# Antibody Fv designs against a flavodoxin domain-containing protein

The target was a flavodoxin domain-containing protein from an Oscillospiraceae bacterium.

Target sequence: MKIKMRVLTATNKGKLLSIADMIAAEKSNYKADIIPPAYPCETERLVVIIATAAAKYSTATEIFCKNMNKSQAQNVAFIIDGDKEKAQQLIDWVKSAGANVCENVLYINGGLPFKFMKKVSDAEKAQVNEWLESVLKAMA

Starting Fv, with the heavy (H:) and light (L:) chains each numbered sequentially: VH: EVQLVQSGAEVKKPGESLRISCKGSGYTYDNYYISWVRQMPGKGLEWMGRIHMSVGRTNYSPSFQGHVTLSADKSISTAYLQWSSLKASDTAIYYCARIDTRNGEISQSWGQGTLVTVSS VL: DIQMTQSPSSLSASVGDRVTITCRASQSVRHYLNWYQQKPGKAPKLLIYAAIVLASGVPSRFSGRLSGTDFTLTISSLQPEDFATYYCQQLYSRVHTFGQGTKVEIK

Computed backbone of the complex, before any changes:
């Protein structure tokens, strides 16, 4: 069943985009967008942010995260490709803006550079779906 | 490639009705807004409103609320701008535009514009 | 309703000049601001979105900056093809207000 939500992806195509499209197709009336989106979020029940963890983030990403307040999103949940420690900066920026950040962050591997399997496996789909249902239940 | 093709120029008299169109192609889904923009002769751009092609949700500039109607037929990827009663001050070029996100980039597509001339 | 005050209304400049155009919002629009270029008889062209992000295919001599409610478009070295009218537009609210435009003319 669709809810008032958006899925936003910070960086890459491939697996992260496939995950974004899958969540959006199932739960959102909007297609997955990039960060920064063309239009601001409009008091979404949930914003899912999908990003690759990095040592440094662009100014555009920083500004977007610091502006994600409750008028844009009631709840924010993260899917992170990469290192928990590097991802913490993104999470902290969104927390500083005042949105309710879901503590259950999904950490995924974006794939090894040489595995060539950028597609989302059935196991990864199940992991994402289970995570998403946990997020939705915690919001109720 | 996303393309927006607008209907042809119109010459009308005050009080007449008119509907102009904006047809999209090169894109297979309609989960986007189409915005309409007026440009009067020698003047700047004025945002009139937008319509969500999938759900039909509209937002209007206060200056145009009640004067124009936005509608959509997603089965043919077409948005419409309509007046029930034109005024001479409606003489302008009308553009449609939409945001397109392809390959992780934002781009914007604009129609070629429709000249509407309203004179007695 | 968010008003966008653009300045100057027009300017004259020579090829090679640095040109700066300013847009001020009546309230915070965060980074939801676009810049457009329009040449006579043509539809506008997106230059910059999210206040600072250069649109695809736009030359690097164009740049955007924000400070609070003040936004600037800078052309670092004006080229002959840059003589046009420039508009800002906020997309923060549901009513996407344009500035009144800045005409850049050859000196």
């Amino acid at each position: 069943m669709k809810i008032k939500m958006r899925v936003l992806t910070a960086t890459n195509k491939g697996k992260l985009l496939s995950i974004a499209d899958m969540i959006a197709a199932e739960k959102s009336n909007y297609k997955a967008d990039i960060i920064p989106p063309a239009y601001p979020c409009e008091t979404e029940r949930l914003v899912v942010i999908i990003a690759t963890a990095a040592a440094k983030y662009s100014t555009a990403t920083e500004i977007f995260c610091k502006n994600m307040n409750k008028s844009q999103a009631q709840n924010v949940a993260f899917i992170i490709d990469g290192d928990k420690e590097k991802a913490q900066q993104l999470i902290d920026w969104v927390k500083s803006a005042g949105a309710n950040v879901c503590e259950n962050v999904l950490y995924i591997n974006g794939g090894l550079p040489f595995k060539f399997m950028k597609k989302v496996s059935d196991a990864e789909k199940a992991q994402v779906n289970e995570w998403l249902e946990s997020v939705l239940k915690a919001m109720a | 490639e996303v393309q927006l093709v607008q209907s042809g120029a119109e010459v009308k008299k005050p009080g007449e009705s008119l509907r102009i169109s904006c047809k999209g192609s090169g894109y297979t889904y309609d989960n986007y807004y189409i915005s309409w923009v007026r440009q009067m002769p020698g003047k700047g751009l004025e945002w009139m409103g937008r319509i969500h092609m999938s759900v039909g949700r509209t937002n209007y500039s206060p200056s145009f609320q009640g004067h124009v109607t936005l509608s959509a037929d997603k089965s043919i990827s077409t948005a419409y701008l309509q007046w029930s009663s034109l005024k001479a001050s409606d003489t302008a070029i009308y553009y449609c535009a939409r945001i397109d996100t392809r390959n992780g980039e934002i781009s914007q597509s604009w129609g070629q514009g429709t000249l509407v001339t309203v004179s007695s | 309703d968010i008003q966008m005050t653009q300045s100057p209304s027009s300017l004259s400049a020579s090829v090679g000049d640095r040109v700066t155009i300013t847009c001020r919002a009546s309230q915070s629009v965060r980074h939801y601001l676009n810049w457009y270029q329009q040449k006579p008889g043509k539809a506008p062209k997106l230059l910059i979105y999210a206040a600072i992000v250069l649109a695809s295919g736009v030359p690097s001599r164009f740049s955007g900056r924000l400070s609070g409610t003040d936004f600037t478009l800078t052309i670092s070295s004006l080229q002959p093809e840059d003589f046009a009218t420039y508009y800002c537009q906020q997309l923060y609210s549901r009513v996407h207000t344009f500035g009144q435009g800045t005409k850049v003319e050859i000196k």

All structures and binding outcomes were predictions drawn from modeled interfaces, not measurements.

## 1. Positions H:57, H:105 and L:32

The first mutant combined R to V at position H:57, E to M at H:105 and Y to I at L:32, and was predicted to be severely damaging. In the starting design, H:R57 formed a salt bridge with target E42, H:E105 grazed target I34, and L:Y32 lay against target P40 while hydrogen bonding to Q72. The mutant could not be placed reliably, plausibly because its nonpolar side chains could supply neither polar bond.

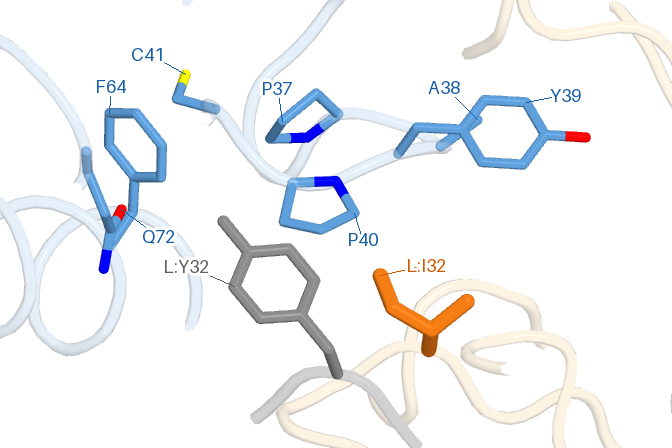
The Y to I change at L:32 near target Y39, P40 and Q72, with the old side chain gray, the new one orange and target residues blue. Throughout, dashed lines are the polar contacts of just the one model drawn; the description keeps to bonds found in a majority of the models.

## 2. Positions L:29 and L:96

With V to I at position L:29 and H to N at L:96, predicted binding was essentially unchanged. Neither side chain at L:29 contacted the target consistently, and the asparagine gave up only a marginal contact between L:H96 and target Y39. The starting sequence remained the working design.

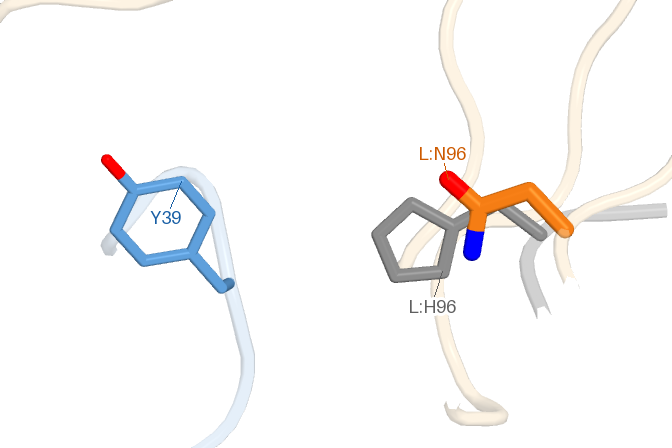
The H to N change at L:96, with target Y39.

## 3. Positions H:57, H:103 and L:30

Changing R to L at position H:57, N to T at H:103 and R to D at L:30 was computed to be highly unfavorable. No dependable pose emerged. H:N103 had lacked a regular partner, but H:R57 had paired with target E42 and L:R30 had hydrogen bonded to target N67. Losing either arginine could have been responsible.

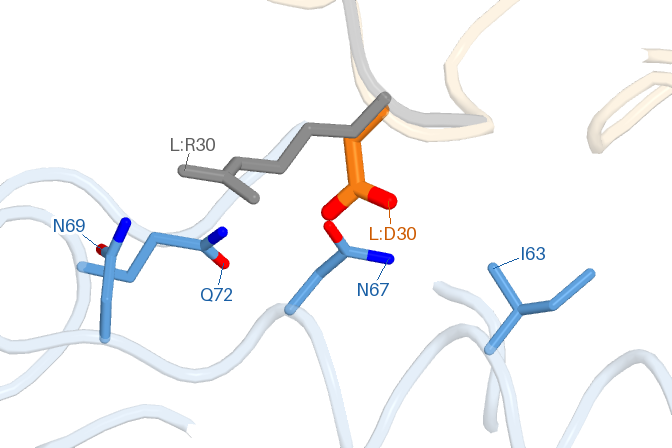
The R to D change at L:30, overlaid on the earlier pose near target I63, N67, N69 and Q72.

## 4. Positions H:99 and L:53

Predicted binding was sharply reduced by I to A at position H:99 together with V to M at L:53. H:A99 kept the contact with target A38 and added packing and a backbone hydrogen bond to Y39. L:M53 rested on target P36 and A60, where valine had only brushed A60, and H:N103 gained a backbone hydrogen bond to target N12. These added contacts did not explain the decline.

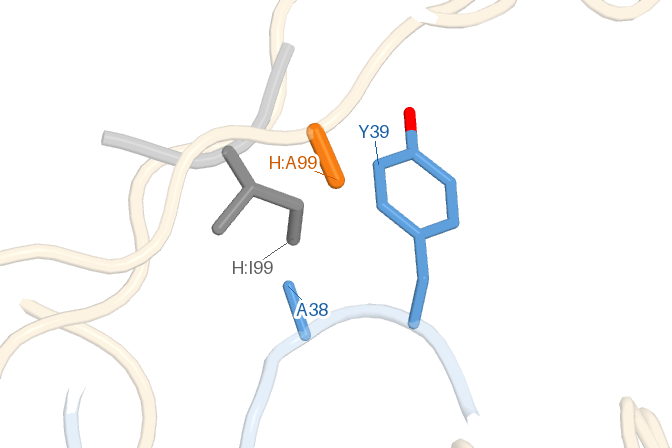
The I to A change at H:99, with target A38 and Y39.

## 5. Positions H:31 and L:94

N to W at position H:31 and R to H at L:94 were predicted to be tolerated, with no clear gain. The large indole spread the CDR-H1 contact from target Y30 to A24, A25 and K31 as well. L:H94 packed against target E42, which the arginine had scarcely reached. Covering more surface was apparently not enough, and the working design stood.

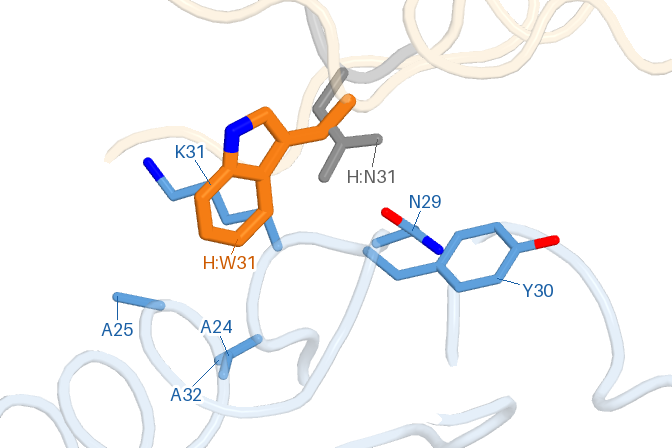
The N to W change at H:31, with target A24, A25, Y30 and K31.

## 6. Positions L:32 and L:94

The mutant carrying Y to S at position L:32 and R to Y at L:94 was predicted to destabilize the complex greatly. Its placement was uncertain. Serine was presumably too short to replace the tyrosine against target P40 and Q72, whereas L:R94 had only skimmed target E42. As in mutant 1, the ring at L:32 was implicated but not tested alone.

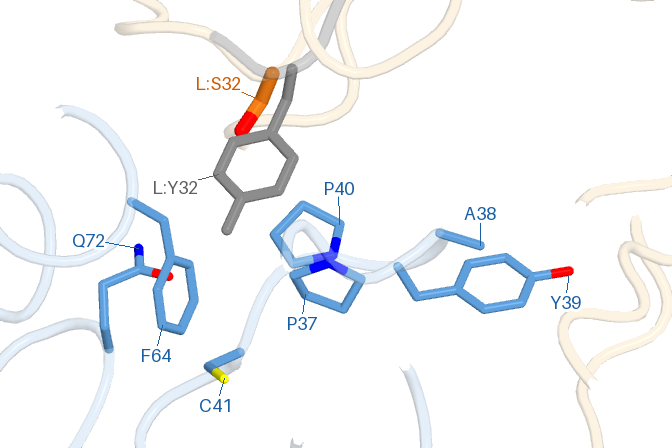
The Y to S change at L:32, with target Y39, P40 and Q72.

## 7. Positions H:103 and L:53

N to F at position H:103, paired with V to I at L:53, was predicted to be advantageous. H:F103 made a light new contact with target N12, and the longer L:I53 settled against target P36 and A60, a nonpolar patch suited to it. L:Y49 gained a hydrogen bond to the target P36 backbone and L:Y92 one to N69, while L:R30 lost its bond to N67. Neither change could be credited alone, and both entered the working design.

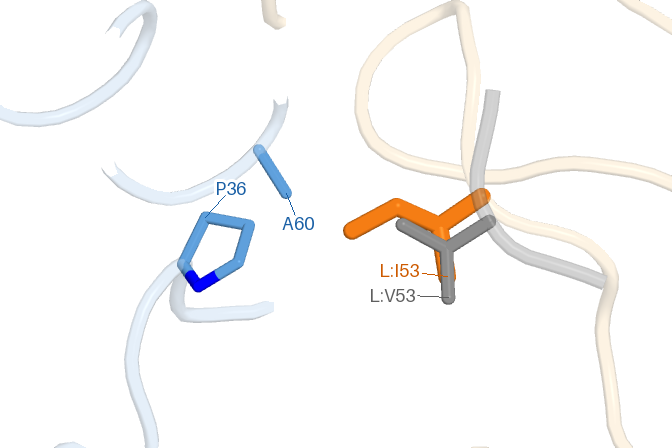
The V to I change at L:53, with target P36 and A60.

## 8. Positions L:30 and L:91

R to D at position L:30 and L to D at L:91 were expected to hurt binding badly. L:R30 had lain against target N67 and L:L91 against target Y39, and the mutant had no well-defined pose. A carboxylate at L:91 may have been costly to bury beside an aromatic ring, although aspartate at L:30 had also accompanied the decline in mutant 3.

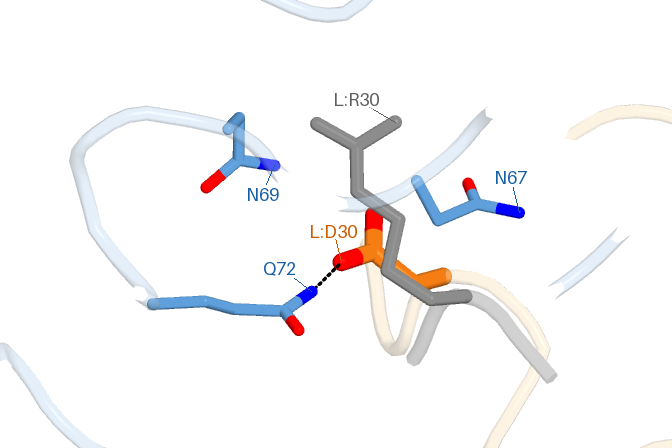
The R to D change at L:30, with target N67, N69 and Q72.

## 9. Positions H:31 and L:53

Predicted binding was reduced by N to R at position H:31 with I to T at L:53. H:R31 kept the contacts with target Y30 and K31 and added hydrogen bonds to the A24 and A25 backbone, but brought its positive charge near target K2. The smaller, polar L:T53 loosened the packing on target P36 and A60, and L:Y32 and L:H96 drew away from target Y39. Repulsion and poorer packing may have outweighed the new bonds.

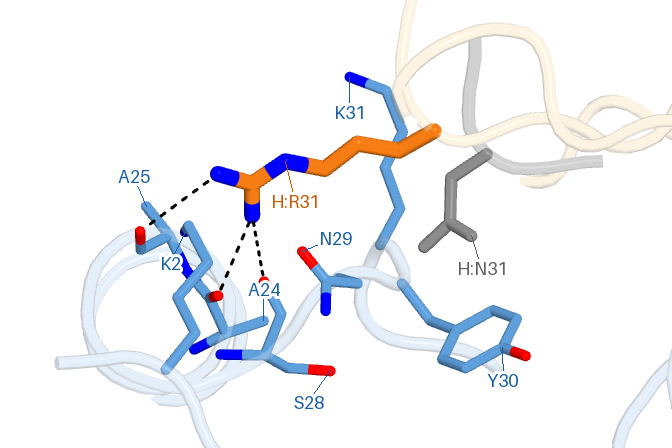
The N to R change at H:31, with target K2, A24, A25, Y30 and K31.

## 10. Positions H:102, H:103 and H:106

Three CDR-H3 changes, R to L at position H:102, F to P at H:103 and I to Q at H:106, were computed to be favorable. Leucine removed a positive charge near target K31. H:P103 nestled against target A10, T11, N12 and I34, where phenylalanine had only grazed N12. H:Q106 replaced a faint contact with target I34 by hydrogen bonds to the backbone of P36 and P37, whose carbonyls suit an amide donor.

The pose shifted, giving H:D30 a salt bridge to target K31 and H:N31 a hydrogen bond to its backbone, while H:T101 lost a bond to target D33. Relieved repulsion and a closer loop fit probably both contributed. This mutant became the working design.

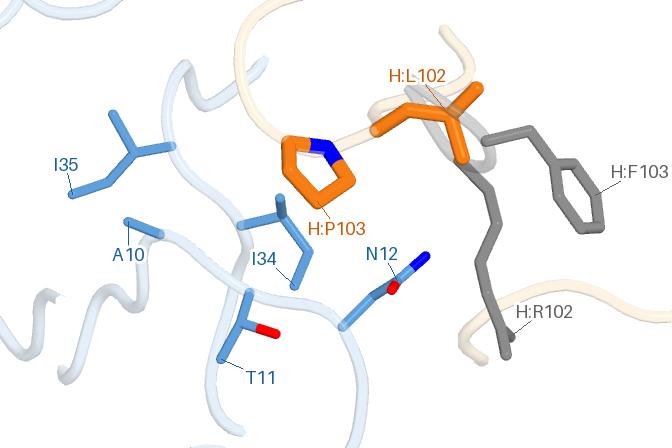
The F to P change at H:103 and R to L change at H:102, with the old binder overlaid on the new pose near target A10, T11, N12, I34 and I35.

## 11. Positions H:29 and H:33

Y to F at position H:29 and Y to R at H:33 were predicted to be strongly damaging. Neither residue at H:29 had a consistent target contact. H:R33 retained the tyrosine's contact with target Y39 and reached Y30, but the pose moved, and H:D30 and H:N31 lost their bonds to target K31. That loss offered a likely explanation.

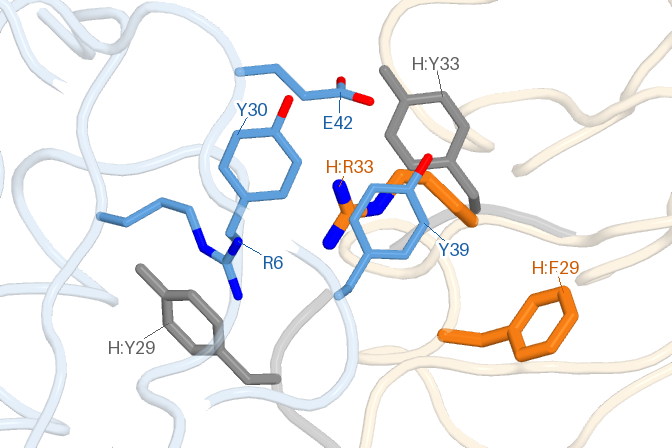
The Y to R change at H:33 and Y to F change at H:29, with the old binder overlaid on the new pose near target R6, Y30, Y39 and E42.

## 12. Positions H:31 and H:105

Introducing N to Y at position H:31 and E to Y at H:105 was computed to be very unfavorable. The modeling did not settle on a pose. H:E105 had been at the fringe of target P36, while H:N31 had hydrogen bonded to the target backbone at K31 and A32. A bulky ring may have disrupted those bonds, though tryptophan had been tolerated at H:31 in the earlier pose.

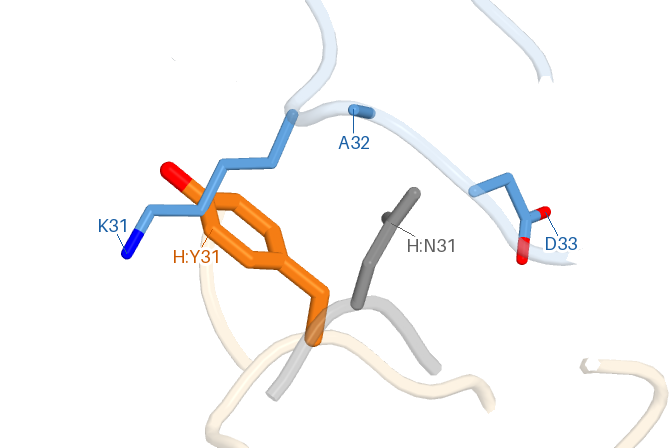
The N to Y change at H:31, overlaid on the earlier pose near target K31, A32 and D33.

## 13. Positions H:99 and L:92

For I to K at position H:99 with Y to F at L:92, predicted binding was greatly reduced. No convincing pose was found. Lysine introduced a charge where isoleucine had met the hydrophobic side chains of target A38 and Y39, and phenylalanine lacked the hydroxyl for hydrogen bonding to target S71. Either could have mattered.

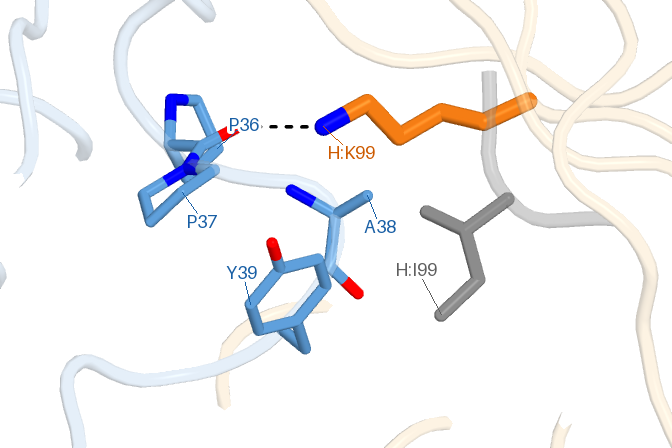
The I to K change at H:99, with target P36, P37, A38 and Y39.

## 14. Positions H:57, H:103 and L:94

R to E at position H:57, P to L at H:103 and R to Y at L:94 were predicted to destabilize the complex severely. Both arginines had by then formed salt bridges with target E42, and both bridges vanished, although H:E57 kept a hydrogen bond to target Y30. H:L103 retained only a trace of the proline's packing, at target N12. The shifted pose also separated H:D30 from target K31, so lost charge pairing was a probable contributor.

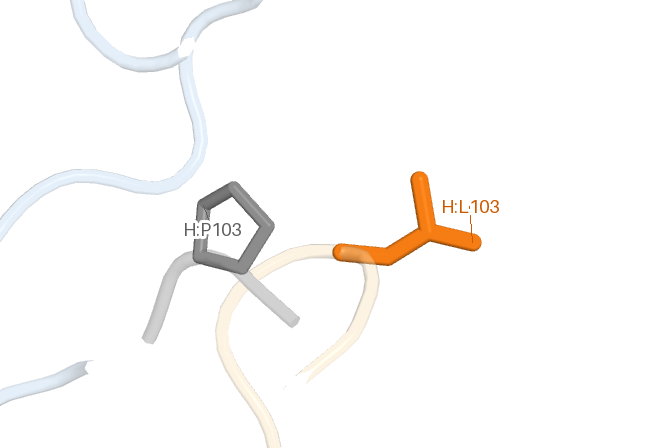
The P to L change at H:103, with the old binder overlaid on the new pose and no target residue near enough to be drawn.

## 15. Positions H:55 and H:102

V to N at position H:55 and L to E at H:102 left predicted binding about level. Packing on target Y30 weakened at H:55 and disappeared at H:H52, while H:E102 traded the leucine's glancing contacts for a hydrogen bond to target N12. These effects may have canceled, and the changes were not kept.

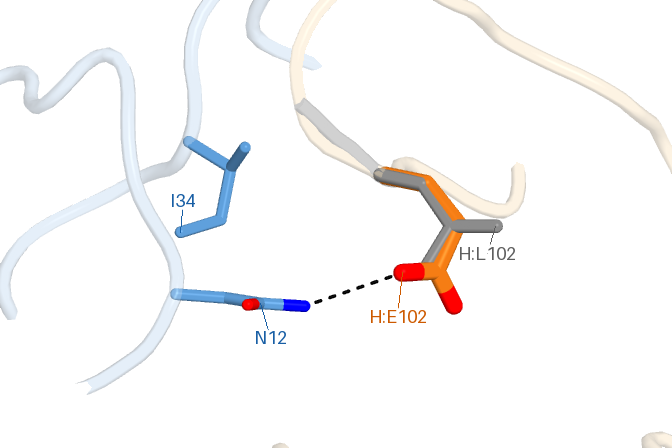
The L to E change at H:102, with target N12 and I34.

## 16. Positions H:104 and L:96

G to D at position H:104 with H to N at L:96 was expected to help binding. H:D104 preserved the glycine's backbone hydrogen bond with target I35 and added bonds to S58 and T61, hydroxyl-bearing residues well matched to a carboxylate. L:N96 eased away from target Y39, L:Y92 gained packing on P40, and L:Y32 lost its bond to Q72. Because the L:96 change had appeared in the neutral mutant 2, the aspartate was the likelier source of the gain, though the backgrounds differed. Both changes joined the working design.

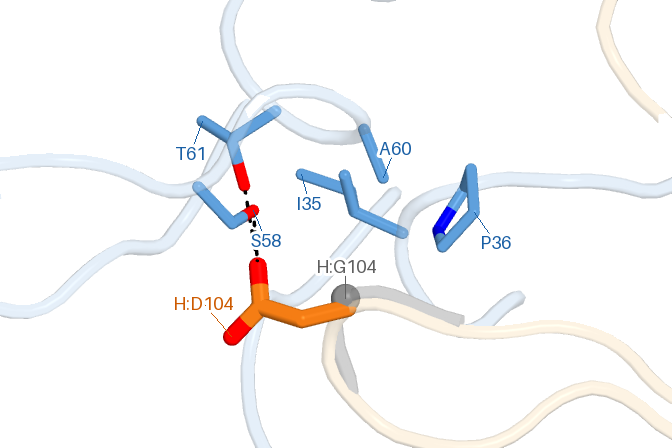
The G to D change at H:104, with target I35, S58 and T61.

## 17. Positions H:103 and L:92

P to D at position H:103 and Y to M at L:92 were predicted to be highly damaging. The proline's packing on target A10, T11, N12 and I34 shrank to a slight contact with I34. L:M92 still met target P40 but lost the hydrogen bond to S71. The pose changed, pulling H:Y29 from target A32 and H:D30 from K31. As in mutant 14, replacing the rigid proline may have unsettled CDR-H3.

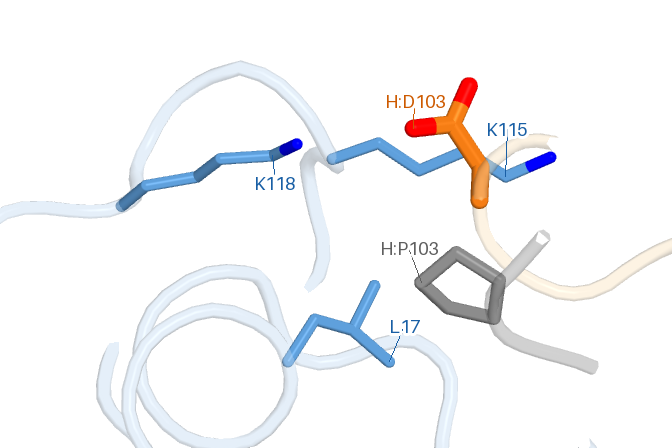
The P to D change at H:103, with the old binder overlaid on the new pose and target L17, K115 and K118 drawn.

## Final design and target preferences

Mutant 16 was the best design, with a confidently modeled interface and predicted binding far better than at the start. It differed by H:L102, H:P103, H:D104, H:Q106, L:I53 and L:N96.

Final sequence: VH: EVQLVQSGAEVKKPGESLRISCKGSGYTYDNYYISWVRQMPGKGLEWMGRIHMSVGRTNYSPSFQGHVTLSADKSISTAYLQWSSLKASDTAIYYCARIDTLPDEQSQSWGQGTLVTVSS VL: DIQMTQSPSSLSASVGDRVTITCRASQSVRHYLNWYQQKPGKAPKLLIYAAIILASGVPSRFSGRLSGTDFTLTISSLQPEDFATYYCQQLYSRVNTFGQGTKVEIK

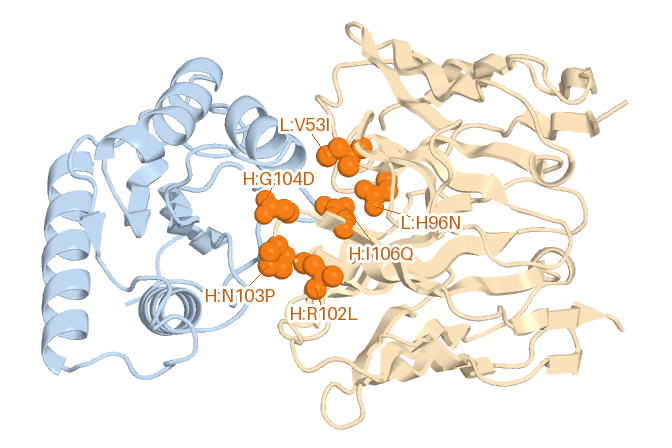
The final complex, with the target pale blue, the binder pale orange and side chains that differ from the start as orange spheres.

The predictions favored hydrophobic and aromatic side chains around the target loop at A38, Y39 and P40, supplied by H:Y33, H:I99, L:Y32, L:L91 and L:Y92. Complementary charges flanked this center: H:R50, H:R57 and L:R94 paired with target E42, and H:D30 with K31, beside the backbone bonds of H:N31. In CDR-H3, they favored a compact proline at H:103 against target A10 to N12 and I34, a carboxylate at H:104 for S58 and T61, and an amide at H:106 for the P36 and P37 backbone. On the target helix, L:I53 covered T59, A60 and I63, while L:R30 and L:H31 hydrogen bonded to N67.

The predictions argued against charges at H:33, H:99 or L:91 beside target Y39, positive residues near target K2 or K31, aspartate at L:30, and replacement of H:R57, H:P103, L:Y32 or L:Y92. Since every mutant combined changes, these preferences remained inferences, and extra contacts alone did not reliably improve predicted binding.